The surface this binder covered was a mostly helical stretch of a Streptomyces tetratricopeptide repeat protein, with nonpolar side chains in the middle and charged ones around the edges. The binder, a 67-residue miniprotein, laid two helices across it.

Here is the target: MRGRRPRRGPRERAGNAPHSGGRPQRTDLRLNAQGRHPEAEALAREALAAHRELDRFTVVLRLGLARSLNGQSRHEEALAEAERTDELHRGLPEEQRGPETGAIQLATATALLGLDRSTEARTHAETAHAACRAAFGPAHHRTSEARELLDRMQGA

And here is the starting binder: QKKNKEDEDEELAEMMLDDFFIDYAANLGANSADDSASPSDSSFNLLRDMKEFKKFLKKVLKKRRKK

Every structure and outcome you will meet was computed, with binding predicted from a model's assessment of the interface and never measured. Each variant was built on the best design so far, which we will call the parent. Swaps came in pairs, so their separate effects remain a matter of inference.

We began with D19K and F56Q. On the binder's first helix, D19 made a salt bridge to target R67 and touched R30, N32 and R142. On its second, F56 lay against target A47, A50 and H51. Predicted binding was essentially unchanged, and the parent stayed. The lysine found no steady partner, while the glutamine rested on target F57. The binder had shifted, and fresh contacts elsewhere may have offset the losses.

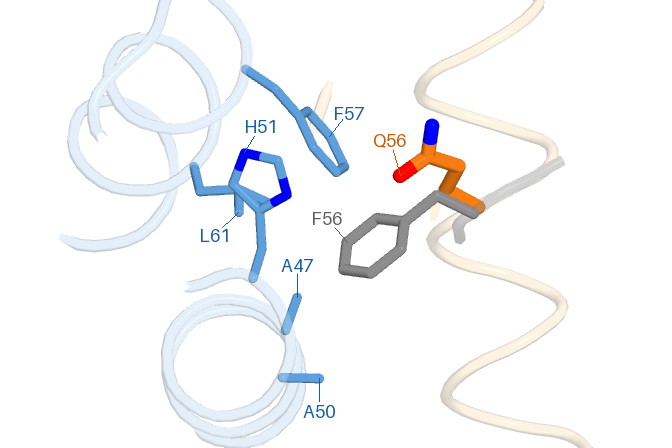
F56Q beside target A47, A50, H51 and F57, with the old side chain gray, the new one orange and target residues blue. Dashes in these pictures mark polar contacts in a single prediction; the text goes by what most predictions agree on, which may be fewer bonds.

Next came M16F and R64M. The first-helix methionine touched target L31 and L43, and the second-helix arginine paired with target E46. This variant was a far better predicted binder and became the parent. F16 settled among target A40, L43, A44, L61 and G64, while M64 lay along A42, L43 and E46. Alanine and glycine leave room on a helix surface, which a flat ring could plausibly fill. Either swap, or both, may explain the gain, which came despite a lost salt bridge.

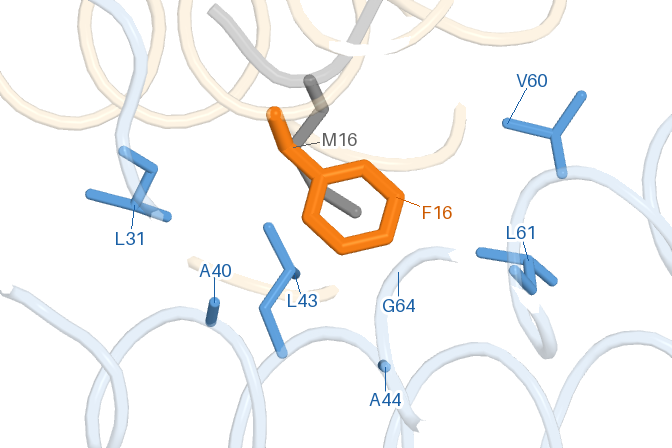
M16F among target L31, A40, L43, A44, L61 and G64.

I22Y and L57F changed one position on each helix. I22 only grazed target H140, whereas L57 sat against target L43 and F57. The pair was predicted to impair binding severely. No reliable placement of the binder emerged, so there were no new contacts to interpret. Crowding by a larger ring is possible, but only a guess.

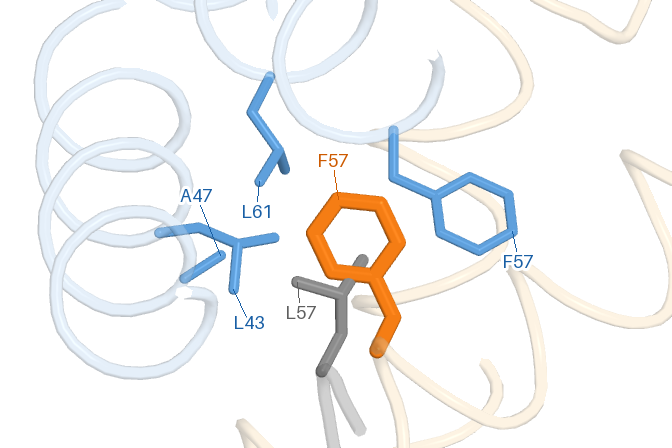
L57F with target L43, A47, F57 and L61.

Then we had F16R and D23L. F16 occupied the hollow beside target L43, and D23, further along the first helix, touched target F136 and formed a salt bridge with R142. The result was a much poorer predicted binder, again without a trustworthy pose. Putting a charge at a nonpolar site and removing one beside an arginine could each have been costly.

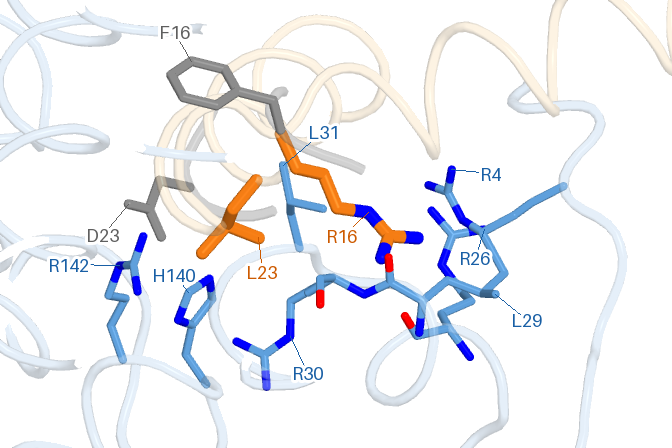
F16R and D23L, with the variant laid onto the earlier pose, near target R30, L31, H140 and R142.

With Y24L and F53M, the residues replaced were a first-helix tyrosine hydrogen-bonded to target E100 and a second-helix phenylalanine resting on target F57. Predicted binding hardly moved, so the parent was kept. L24 made no lasting contact, and M53 reached target F57 and V60. The tyrosine's hydrogen bond seemed dispensable here, and a flexible nonpolar chain could apparently stand in for the ring at 53.

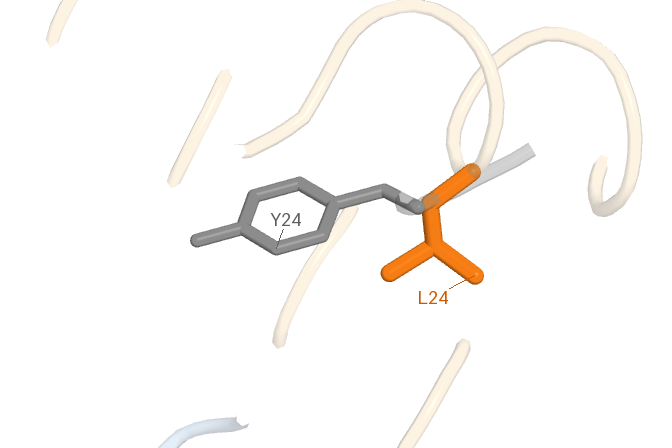
Y24L, with the old binder laid onto the new pose and no target residue near enough to draw.

A30N and S43F involved a first-helix alanine and a second-helix serine, neither in steady contact with the target. Together they were predicted to improve binding greatly, and this variant took over as parent. N30 hydrogen-bonded to the backbone of target A134 and lay against A135 and F136, while binder A26 picked up target H140. The binder's F43 still had no steady partner. Asparagine's amide suits exposed backbone near a helix end, making it the more visible explanation, though F43 may have acted indirectly.

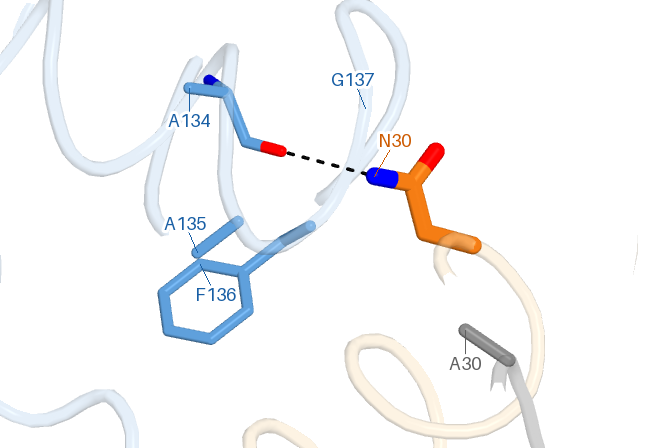
A30N next to target A134, A135, F136 and G137.

The following variant carried F16V and A26I, both on the first helix. F16 spanned the hollow from target A40 to G64, and A26 sat against target F136 and H140. It proved a far poorer predicted binder. Valine kept target A40, L43 and A44 but no longer reached L61 or G64, and isoleucine held no steady contact in the shifted pose. Perhaps one side chain was too short and the other too bulky.

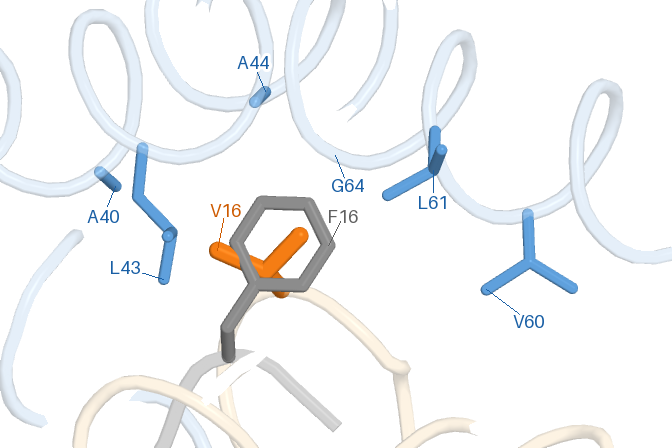
F16V with target A40, L43, A44, L61 and G64.

Consider N27I with F53H. N27, on the first helix, touched target P99 and F136 and hydrogen-bonded to the backbone of A135; F53 leaned on target F57. These swaps were predicted to impair binding sharply. I27 kept the packing but could not make the hydrogen bond, and binder N30 traded its bond to target A134 for one to F136. H53 still met target F57. Disturbed backbone bonding may have been the cost, along with a more polar ring at 53.

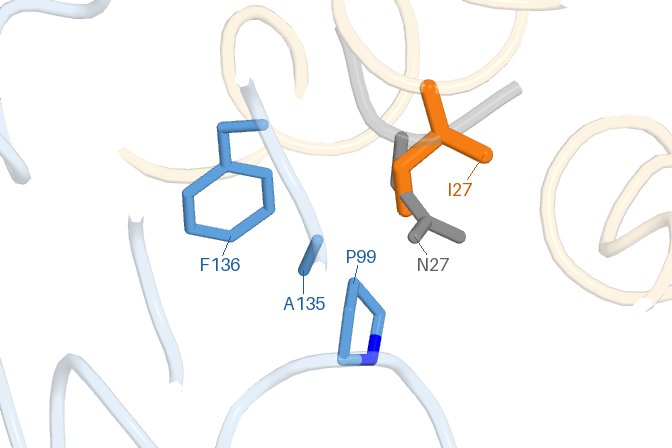
N27I against target P99, A135 and F136.

F16P and L61H replaced the ring in the hollow and a second-helix leucine, both of which touched target L43. Predicted binding fell a long way. The binder moved, leaving P16 on target L29 and H61 hydrogen-bonded to target E39, and binder D19 lost its salt bridge to R67. Proline lacks the backbone hydrogen a helix needs, so it may have distorted the helix as well as vacating the hollow.

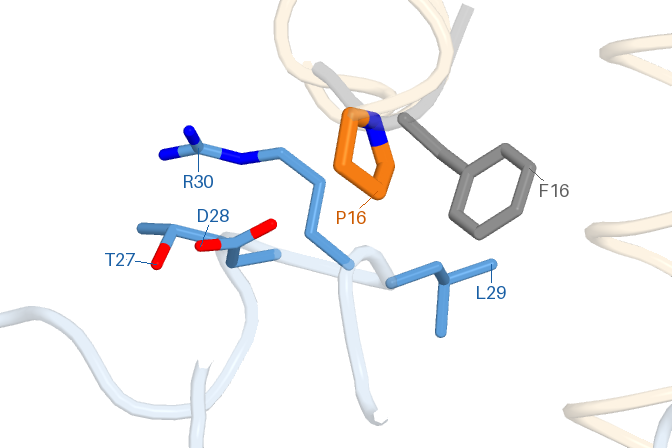
F16P, with the old binder laid onto the new pose, near target T27, D28, L29 and R30.

Now take D23E and A26N. D23 bridged to target R142, hydrogen-bonded to H140 and touched F136, and A26 lay against the last two as well. This was a poorer predicted binder than the parent. In a shifted pose, E23 paired with target R56 instead, and N26 bonded to the backbone of A135. Keeping the negative charge was not enough for this pair, which suggests that side-chain length mattered in that corner.

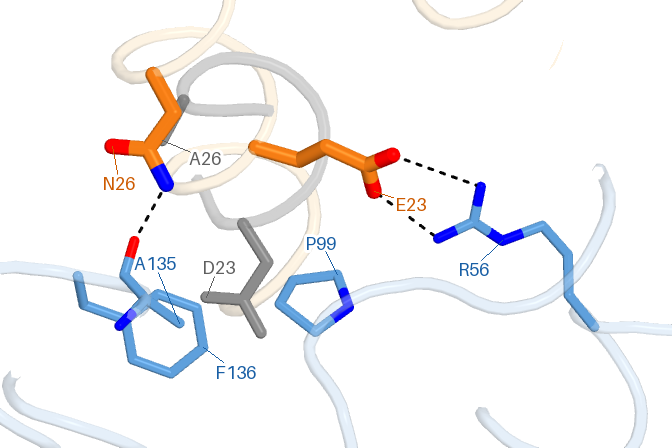
D23E and A26N, with the old binder laid onto the new pose, near target R56, P99, A135 and F136.

D23M and F53A took on that same aspartate, the partner of target H140 and R142, and the ring lying on target F57. The predicted impairment was large. M23 merely brushed H140, and binder D19 lost its backbone hydrogen bond with R142, although A53 still touched F57. Methionine cannot replace a carboxylate's polar bonds, and alanine buries little surface, so both may have contributed.

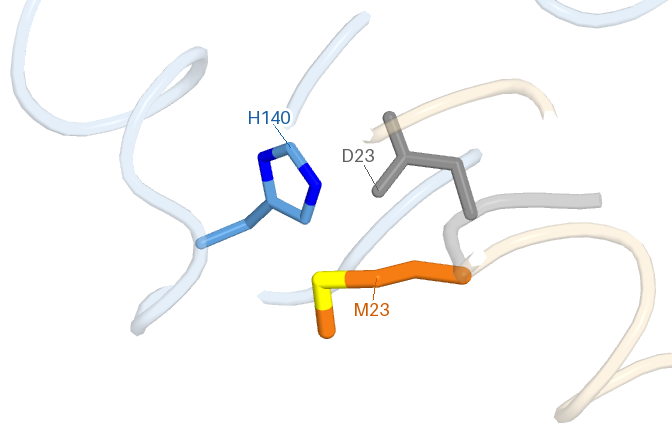
D23M near target H140, with the old binder laid onto the new pose.

In L12W and N27R, the outgoing first-helix leucine just skimmed target R36 and E39, and the asparagine held the backbone of target A135 beside P99 and F136. We got a much poorer predicted binder. W12 made fuller contact with R36 and E39, but R27 only grazed target G98, and the pose moved. Extra contact at one end apparently could not make up for losing the asparagine's fit at the other.

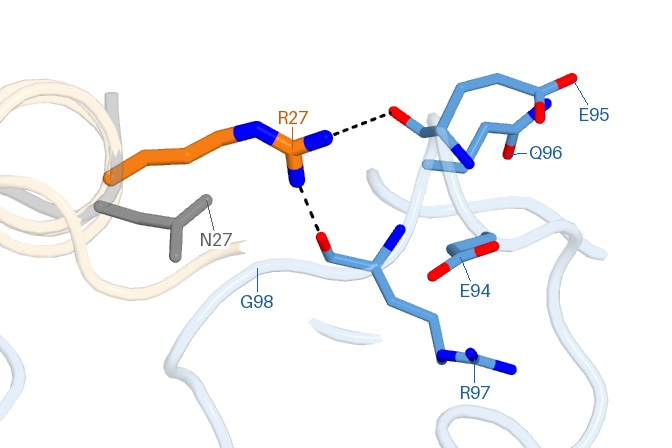
N27R, with the old binder laid onto the new pose, beside target E94 through G98.

F16H and L61Y returned to the binder's two residues beside target L43, the ring in the hollow and the second-helix leucine. They were predicted to impair binding heavily. Y61 stayed on L43, but H16 touched only target L31 and L43 as the binder shifted. A smaller, more polar ring probably suited the hollow less well, though the tyrosine's bulk could also have moved things.

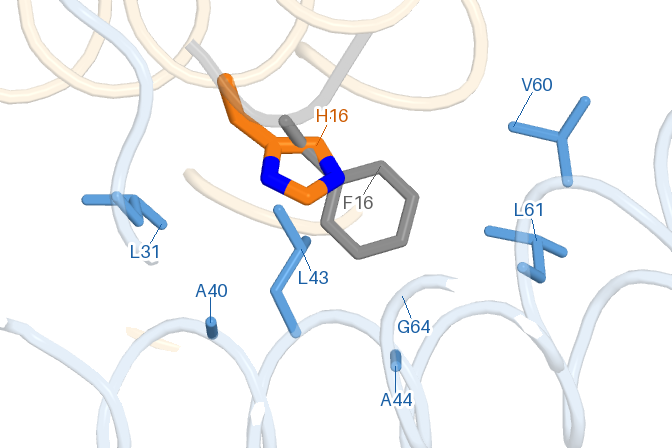
F16H with target L31, A40, L43, A44, L61 and G64.

F16Y came with F53L, changing the ring that reached target L61 and G64 and the ring on target F57. Predicted binding was plainly poorer. Yet Y16 kept the hollow's contacts and added hydrogen bonds to the backbone of target L61 and L65, while L53 touched target F57, V60 and L61. Binder F56 and L57 did lose target F57, and burying a hydroxyl has a price, but the contacts do not clearly explain this result.

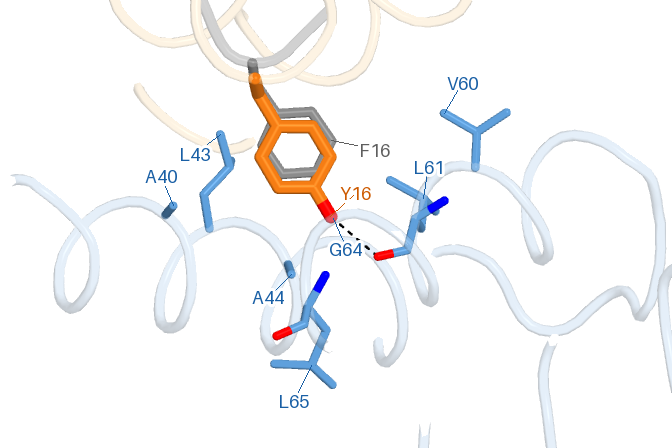
F16Y among target A40, L43, A44, L61, G64 and L65.

D19S and F20V altered neighbors on the first helix. D19 formed salt bridges with target R67 and R142, and F20 covered target V60, L63, G64 and R67. The variant was a far poorer predicted binder. Serine kept only a backbone hydrogen bond with R142, valine kept only V60 and L63, and in the shifted pose binder A26 left target F136 and H140. Since D19 had been replaced earlier without a net penalty, the missing ring is a tempting suspect, but that was in a different parent.

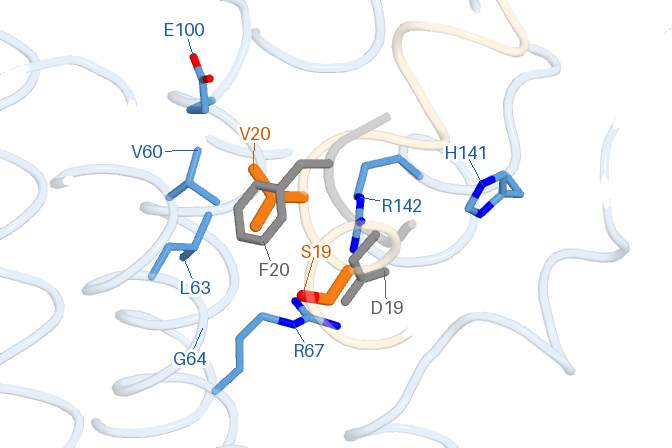
F20V and D19S with target V60, L63, G64, R67 and R142.

Then there were L12Q and V60F. L12 lightly touched target R36 and E39, and the binder's V60, on the second helix, nestled against target L43, E46 and A47. The two were predicted to impair binding markedly. Q12 hydrogen-bonded to E39, but F60 touched only target A50, and binder F56 lost A47, A50 and F57. The new ring may have been too large for the valine's place and displaced its neighbor.

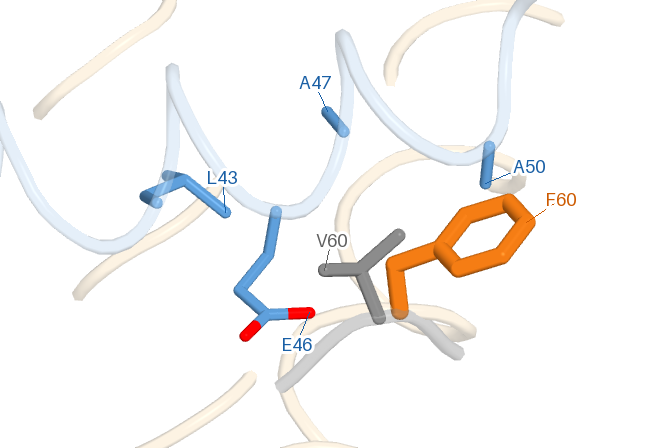
V60F beside target L43, E46, A47 and A50.

The best design overall was therefore the one carrying M16F, R64M, A30N and S43F, a far better predicted binder than the start, with a confidently modelled interface.

Here is its sequence: QKKNKEDEDEELAEMFLDDFFIDYAANLGNNSADDSASPSDSFFNLLRDMKEFKKFLKKVLKKMRKK

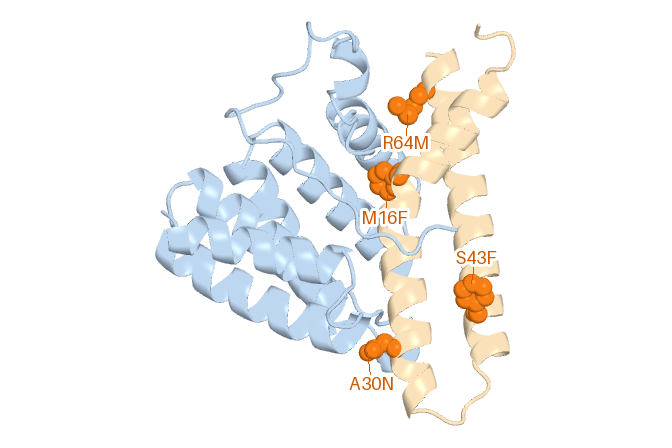
The whole final complex, with the target pale blue, the binder pale orange and side chains that differ from the start as orange spheres.

So what did this target want? The predictions favored a nonpolar core, with phenylalanine at binder position 16 in the hollow between target A40, L43, A44, L61 and G64, and another at 20 over target V60, L63 and G64. On the second helix they favored L57, a compact V60, L61 and M64 around target L43, with F56 alongside and phenylalanine or perhaps methionine at 53 on target F57.

At the edge, they favored short side chains: aspartate at binder 23 for target H140 and R142, alanine at 26, and asparagines at 27 and 30 for the backbone of target A135 and A134. D19 supplied salt bridges to target R67 and R142, though the evidence that it was needed was mixed, and Y24 seemed replaceable.

Remembering that every swap had a companion, the things to avoid were smaller, polar or helix-breaking residues at binder 16, extra bulk at 26, 57 or 60, and trading away the polar contacts at 23 and 27. A new hydrogen bond was no guarantee of better predicted binding, especially when the existing packing loosened.